# Substitutions in a minibinder designed against carbon monoxide dehydrogenase

The target was a bacterial carbon monoxide dehydrogenase, possibly a single domain of it.

Target sequence: MKLEQTCTITASRPEVWEFLMNMENVAACLQGVRKFEAIDEDNYEGILRIKVGPVSISFQGTVVVETRDREQWLGVVRAEAKDRKIGGGVTANLNMSLAEKSPEETEMNIVLDTHLLGKIGEFGQPLIRKKTDDLLQNFAAEVSKQLSPE

Starting binder sequence: GPFLSAREFYAFLLAFARREPGKPSKALEKAASKMARLAEKSGNYDLVYFYFYLLVKTFADEDFDEEEQEEAVEEIVEELEEVLEEEEEEEE

This is the structural model for those sequences.
């Protein structure tokens, strides 16, 4: 399952880059992330809760920052998570890139490729696709909001 | 999928619910009936099964009273209907 989001952020490209290279900032912009903790600079663990009405799916897992390429303005992140109650899992590859539109306008492009396993992969793909789309849209909006200074 | 009618799928959903600790609530039995009809209408038995599976697992693990279960069923069915409509719009 592959999803793509593009948005414009009212901030310089270096400012957006510095914000996004801090995974705690990224986690704070993701709705449903809980207990996000660094193992080291490139390795993190945490919980992502996906809400379906009053019911939730909680994915517990790890995030690895594989690439921080300041020359190409490219970040690459991989994640793996499982939900014990439902018997499913997810692996994800996220590519983020930044392009300068103007000195104070940055275009952020996110490509997310996910692989769903177990019952979630067999039966739940349309639900997860919908929730992932919502998550990406909210993330892009929250990053823009955080970087729009007062 | 493996089912030909709402009646067959309803029986399947109830059998699954009875395997969990505790007995299926009245709310869960109503959910199975409504969801079985949605599965027959849409042809998407897999997705409907997953939503019902979520309800069963949640009600087994959490203390929902009868009213809370009824509300949960209404909300999850509403979300299921939205996803089913989107899936049908993408089909030829």
């Amino acid at each position: 399952m592959k999803l793509e989001q593009t948005c414009t952020i009212t901030a310089s490209r270096p400012e957006v880059w510095e914000f996004l290279m801090n995974m705690e900032n990224v986690a704070a912009c993701l709705q449903g992330v809980r207990k996000f903790e660094a193992i080291d600079e490139d390795n993190y663990e945490g919980i992502l809760r996906i809400k379906v009405g009053p019911v939730s799916i909680s994915f517990q897992g790890t995030v690895v920052v594989e690439t921080r390429d300041r020359e190409q303005w490219l970040g690459v992140v991989r994640a793996e998570a499982k939900d014990r109650k439902i018997g499913g899992g997810v692996t994800a590859n996220l590519n983020m890139s930044l392009a300068e539109k103007s000195p104070e306008e940055t275009e952020m492009n996110i490509v997310l490729d996910t692989h769903l396993l177990g019952k979630i992969g067999e039966f739940g793909q349309p639900l997860i696709r919908k929730k992932t789309d919502d998550l990406l849209q909210n993330f892009a909006a929250e990053v823009s909001k955080q970087l729009s200074p007062e | 999928g493996p089912f030909l009618s709402a009646r067959e799928f309803y029986a399947f959903l109830l059998a699954f619910a009875r395997r969990e600790p505790g007995k299926p609530s009245k709310a869960l039995e109503k959910a199975a009936s409504k969801m079985a009809r949605l599965a027959e209408k849409s042809g998407n038995y897999d997705l409907v099964y997953f939503y019902f599976y979520l309800l069963v697992k949640t009600f087994a693990d959490e203390d929902f009273d009868e009213e809370e279960q009824e509300e949960a069923v209404e909300e999850i069915v509403e979300e299921l209907e939205e996803v089913l409509e989107e899936e049908e719009e993408e089909e030829e």

All structures and outcomes described here were computed, and none was measured experimentally.

## Glutamate 29 to arginine

Changing binder glutamate 29 to arginine made no appreciable difference in silico. The position lay in helix 2, and neither side chain made lasting contact with the target, which probably explains why the charge reversal mattered so little. The starting design remained the current lead.

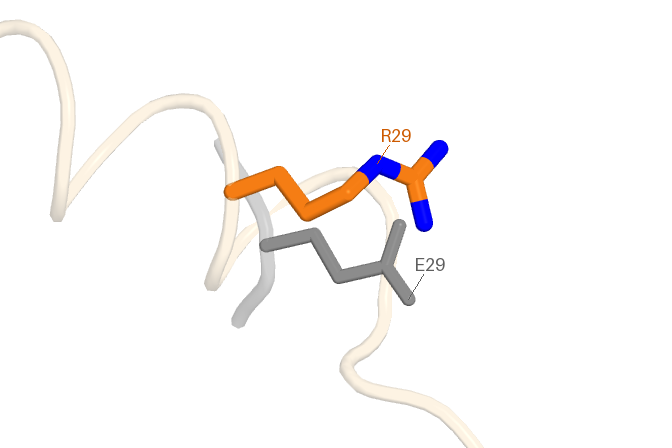
Glutamate 29 to arginine, with no target residue near enough to draw; close-ups show the old side chain in gray, the new one in orange and target residues in blue. Throughout, dashed lines are the polar contacts of just the one model drawn; the text counts only contacts that most of the models share.

## Tyrosine 51 to histidine

The tyrosine 51 to histidine mutant outperformed the starting design in silico and became the current lead. In helix 3, Tyr51 had rested against target Val52 and Leu127, whereas His51 kept only Leu127. Binder Tyr53 also lost its hydrogen bond to the backbone of target Ile86, while binder Glu86 drew closer to target Lys130. The smaller ring may have fitted more easily, but the contacts did not clearly explain the gain.

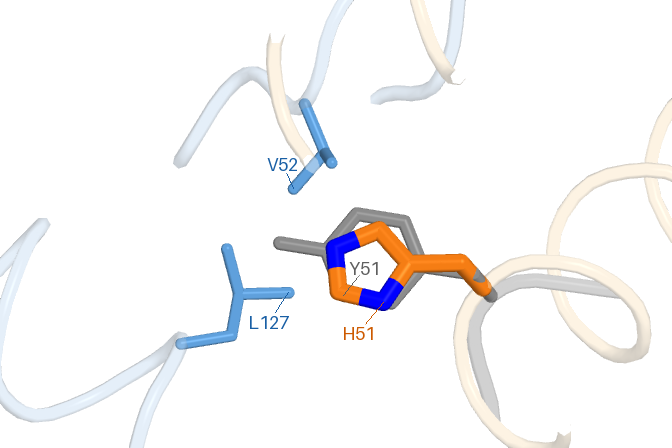
Tyrosine 51 to histidine, with target Val52 and Leu127.

## Tyrosine 53 to tryptophan

Substituting tryptophan for tyrosine 53 was computed to be unfavorable, and the current lead stood. Both rings lay against target Ile86 and Lys119 from helix 3. The bulkier indole thus found no new partner, although the contacts showed no cause for the decline.

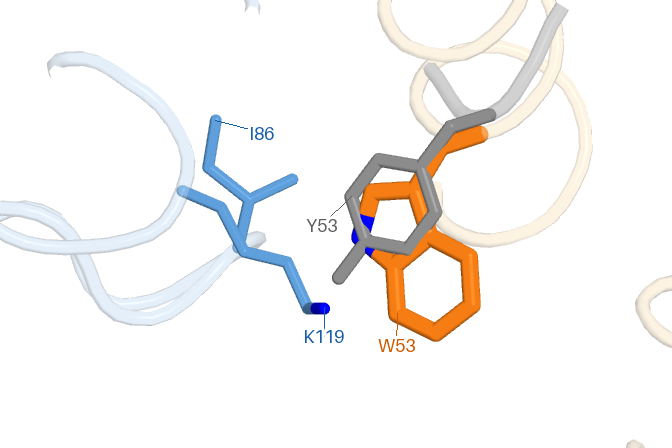
Tyrosine 53 to tryptophan, with target Ile86 and Lys119.

## Glutamate 86 to histidine

With glutamate 86 changed to histidine, the mutant outperformed the current lead in silico and replaced it. Glu86, in helix 4, had formed a salt bridge with target Lys130. His86 gave up that bridge but lay against both Arg129 and Lys130 and hydrogen-bonded to target Asp133. A largely neutral, polar ring may suit this patch of mixed charges better than a carboxylate. Nearby, binder Glu82 settled against target Lys130, and binder Glu90 came close to the similarly charged Asp133.

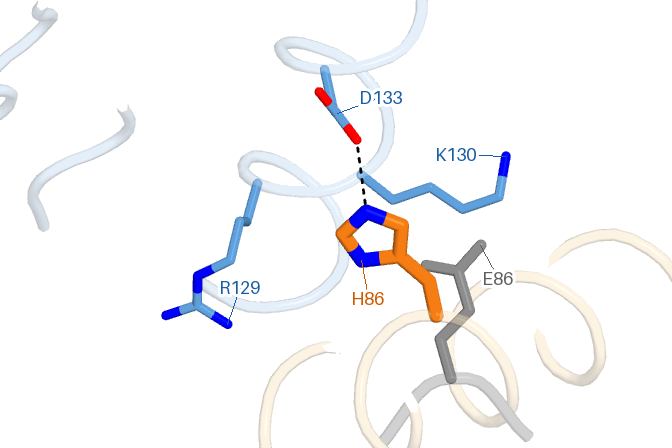
Glutamate 86 to histidine, with target Arg129, Lys130 and Asp133.

## Tyrosine 49 to glutamine and glutamate 90 to tyrosine

Together, tyrosine 49 to glutamine and glutamate 90 to tyrosine underperformed in silico and were discarded. Gln49, in helix 3, lost the aromatic contact that Tyr49 had made with target Phe123. In helix 4, Tyr90 removed the negative charge near target Asp133 and reached target Leu3 and Arg129. Binder Glu79 also lost a hydrogen bond to the backbone of target Gly53. Losing the ring at 49 was a plausible cause, but neither substitution was tested alone.

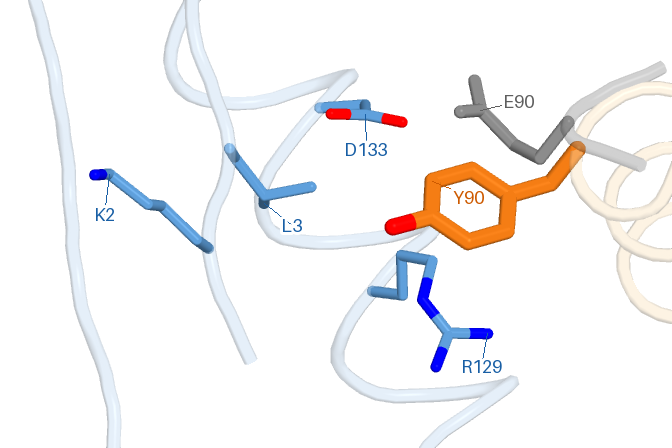
Glutamate 90 to tyrosine, with target Lys2, Leu3, Arg129 and Asp133.

## Glutamate 75 to glutamine and glutamate 82 to isoleucine

Pairing glutamate 75 to glutamine with glutamate 82 to isoleucine was computed to be neutral, so the current lead was kept. In helix 4, position 75 shifted from target Gly53 to Pro54, while Ile82 only grazed target Lys130, with which Glu82 had formed a salt bridge. Gains elsewhere may have offset that loss: binder Phe50 reached target Ile57, binder Tyr53 regained its hydrogen bond, and binder Glu62 paired with target Lys85.

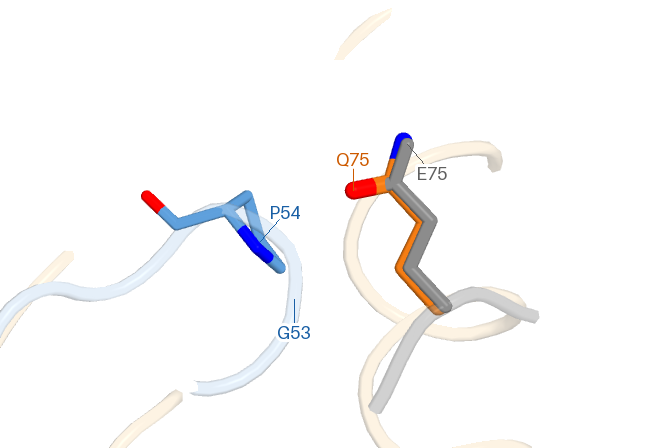
Glutamate 75 to glutamine, with target Gly53 and Pro54.

## Tyrosine 49 to phenylalanine, glutamate 79 to asparagine, glutamate 82 to methionine and glutamate 87 to lysine

The mutant combining tyrosine 49 to phenylalanine, glutamate 79 to asparagine, glutamate 82 to methionine and glutamate 87 to lysine underperformed by a wide margin in silico and was rejected. Phe49 preserved the contact with target Phe123, but helix 4 lost salt bridges along its length. Asn79 offered target Lys131 only a hydrogen bond, Met82 scarcely reached target Lys130, and Lys87 put a positive charge where glutamate had paired with target Arg129. Binder Glu90 took over that pairing. Removing so much negative charge opposite a basic stretch of target helix probably caused the decline, though no single substitution could be blamed.

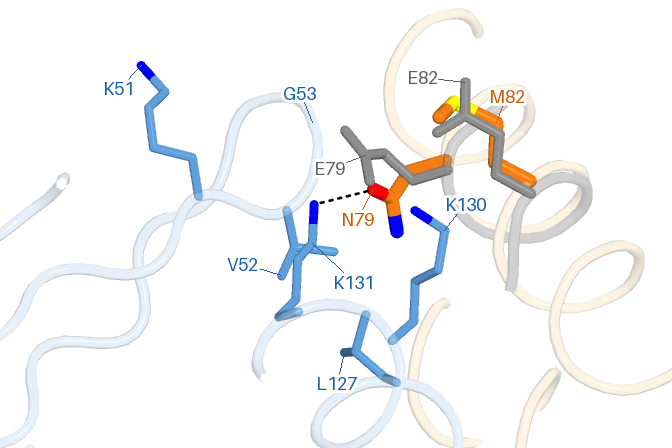
Glutamate 79 to asparagine and glutamate 82 to methionine, with target residues including Val52, Gly53, Lys130 and Lys131.

## Glutamate 79 to aspartate and glutamate 89 to arginine

Glutamate 79 to aspartate, made alongside glutamate 89 to arginine, was computed to be favorable, and both were carried forward in the current lead. The shorter Asp79 retained target Val52 and the salt bridge to Lys131 but let go of Gly53. Position 89, also in helix 4, stayed clear of the target. Binder Leu47 gained target Leu127 and binder Ile76 gained target Val52, while binder Glu82 parted from target Lys130. The shorter acid may have allowed closer hydrophobic packing, but its effect was not separated from that of Arg89.

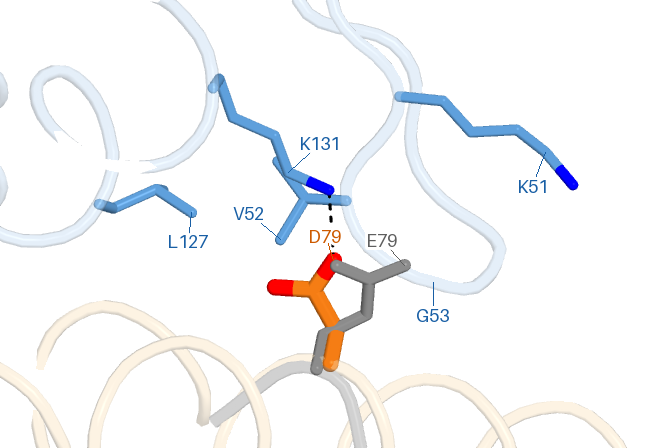
Glutamate 79 to aspartate, with target residues including Val52, Gly53 and Lys131.

## Aspartate 46 to arginine, leucine 54 to tyrosine, leucine 55 to alanine and glutamate 90 to aspartate

Changing aspartate 46 to arginine, leucine 54 to tyrosine, leucine 55 to alanine and glutamate 90 to aspartate was computed to be strongly unfavorable, and none was retained. Arg46 still met target Phe123, and Asp90 kept a like charge near target Asp133. In helix 3, Tyr54 occupied leucine's site among target Val52, Val55, Ile57 and Ile86, adding a hydrogen bond to the backbone of target Ser56. Ala55 lost a marginal contact with target Pro54, and binder Ile76 separated from target Val52. A large polar ring may have crowded this aliphatic site, although the combination left the cause uncertain.

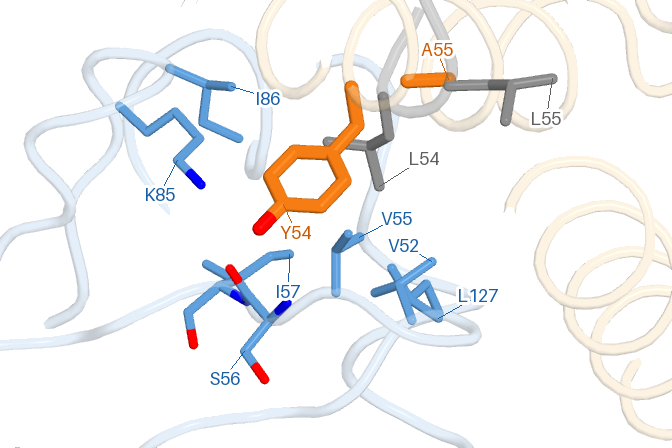
Leucine 54 to tyrosine and leucine 55 to alanine, with target residues including Val52, Val55, Ser56, Ile57 and Ile86.

## Histidine 51 to leucine and glutamate 87 to asparagine

The mutant carrying histidine 51 to leucine and glutamate 87 to asparagine underperformed severely in silico, leaving the current lead in place. Leu51 only brushed target Val52 and Leu127, where histidine had sat firmly against Leu127. Asn87 lost the salt bridge to target Arg129 and most of its contact with Pro126. Binder Leu47, Asp79 and His86 each lost a packing partner, and new contacts elsewhere apparently did not compensate. Either substitution could have been responsible.

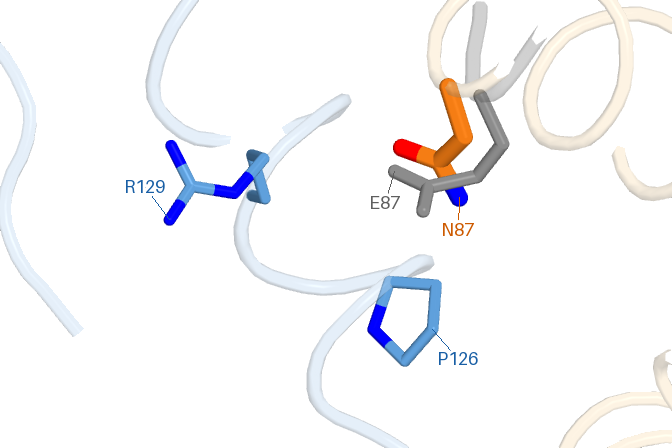
Glutamate 87 to asparagine, with target Pro126 and Arg129.

## Aspartate 46 to lysine

In silico, aspartate 46 to lysine performed on a par with the current lead and was not adopted. Both side chains lay against target Phe123 from helix 3, suggesting that this contact depended little on charge.

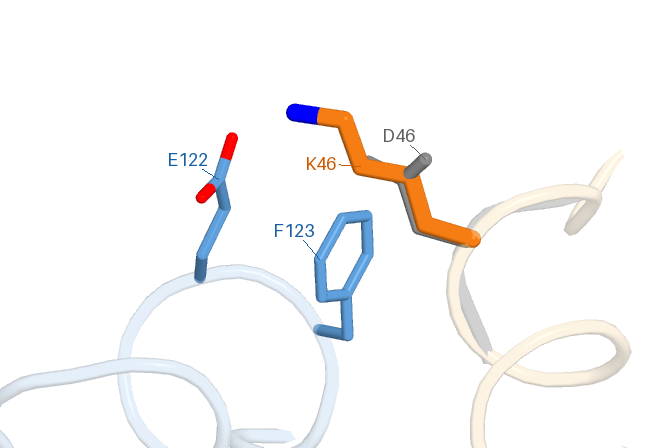
Aspartate 46 to lysine, with target Glu122 and Phe123.

## Asparagine 44 to glutamine

Lengthening asparagine 44 to glutamine was computed to be neutral, and the current lead was unchanged. Asn44 sat in a loop without touching the target, and the longer amide only skimmed target Pro126, probably too lightly to matter.

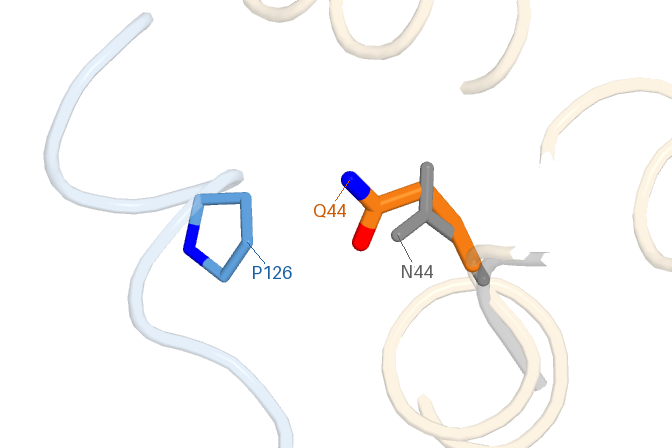
Asparagine 44 to glutamine, with target Pro126.

## Aspartate 46 to lysine, tyrosine 53 to tryptophan, isoleucine 76 to methionine and glutamate 90 to leucine

Combining aspartate 46 to lysine, tyrosine 53 to tryptophan, isoleucine 76 to methionine and glutamate 90 to leucine outperformed the current lead in silico, and all four were carried forward. Lys46 and Trp53 kept their predecessors' partners. In helix 4, the longer, flexible Met76 retained target Val52 and Pro54 and extended to Val55. Leu90 removed the like charge near target Asp133 and rested against Arg129. Alone on earlier leads, Lys46 had been neutral and Trp53 unfavorable, so the gain probably came from Met76, Leu90 or both, though neither was isolated.

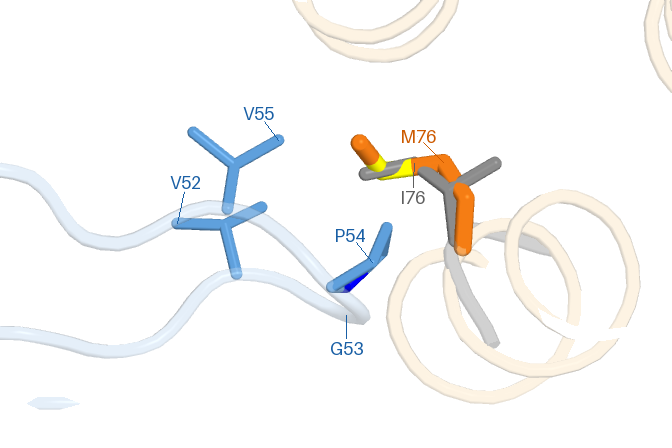
Isoleucine 76 to methionine, with target Val52, Gly53, Pro54 and Val55.

## Aspartate 61 to glutamate

Aspartate 61 to glutamate left the computed outcome essentially unchanged and was not kept. This helix 3 position had paired with target Lys85 in the starting design, but that salt bridge was absent from the current lead, and the longer acid did not restore it.

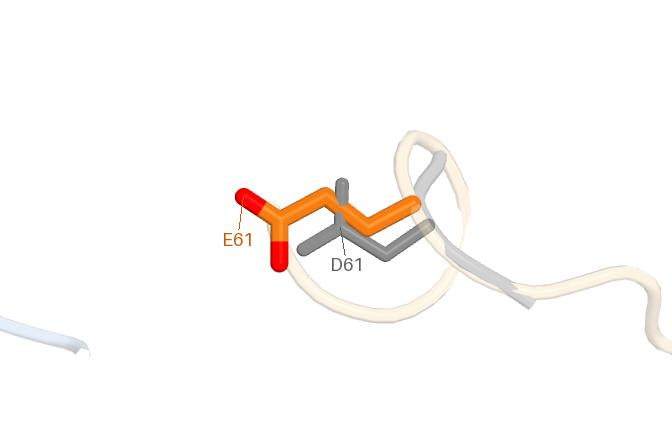
Aspartate 61 to glutamate, with no target residue near enough to draw.

## Tyrosine 49 to phenylalanine

On its own, tyrosine 49 to phenylalanine roughly matched the current lead in silico, and tyrosine was retained. Either ring lay against target Phe123, so the hydroxyl appeared dispensable. This also made Phe49 an unlikely cause of the large decline in the earlier mutant that contained it.

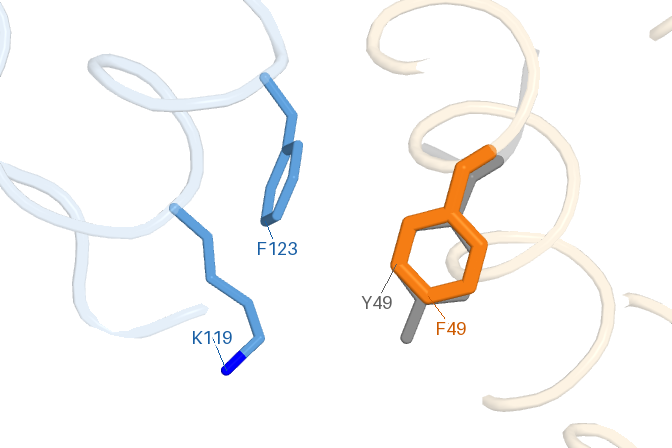
Tyrosine 49 to phenylalanine, with target Lys119 and Phe123.

## Leucine 14 to valine

Shortening leucine 14 to valine was computed to be neutral and was not adopted. Neither side chain reached the target from helix 1, consistent with the lack of effect.

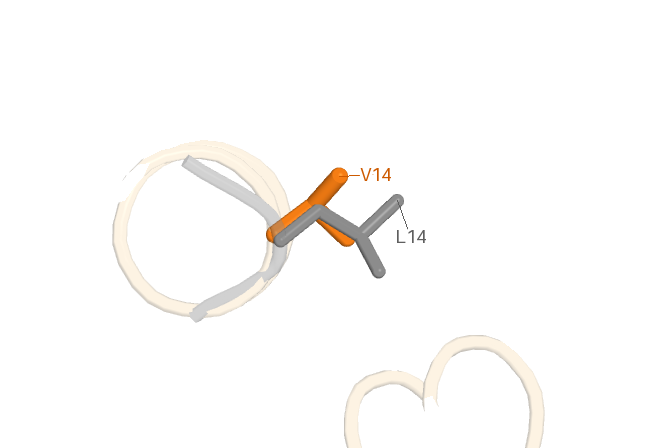
Leucine 14 to valine, with no target residue near enough to draw.

## Final design

The best design carried Lys46, His51, Trp53, Met76, Asp79, His86, Arg89 and Leu90. It far outperformed the starting design in silico, and its interface was predicted with confidence.

Final binder sequence: GPFLSAREFYAFLLAFARREPGKPSKALEKAASKMARLAEKSGNYKLVYFHFWLLVKTFADEDFDEEEQEEAVEEMVEDLEEVLEHEERLEE

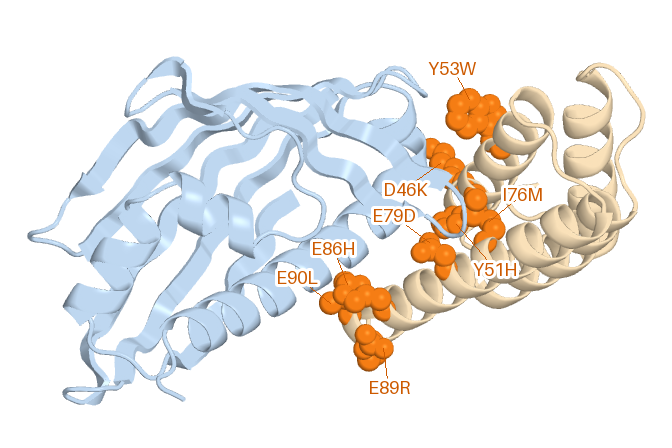
The final complex, with the target in pale blue, the binder in pale orange and side chains that differ from the start as orange spheres.

## What the predictions favored against this target

The predictions favored a largely hydrophobic face on binder helix 3. Phe50, never substituted, sat at its center against target Ile86, Lys119, Ile120, Phe123, Gly124 and Leu127, with binder Leu47 beside it on Pro126 and Leu127. Histidine was preferred to tyrosine at 51, and either tyrosine or phenylalanine served at 49. Tryptophan at 53 accompanied a gain only in combination. The target's Val52 to Val55 segment was covered by aliphatic side chains at binder positions 54 and 76, assisted by Thr58 and Ala72.

On helix 4, the predictions favored acids at 79 and 87, facing target Lys131 and Arg129, with Val83 lying between them. Histidine at 86 was favored beside target Asp133, and an uncharged leucine at 90 was part of the best combination. Positions 14, 29, 44, 46 and 61 tolerated the single substitutions tried.

The changes to avoid, inferred from combined mutants, were removing the acid at 79 or 87, losing the ring at 49 or 51, and placing a bulky polar ring at 54.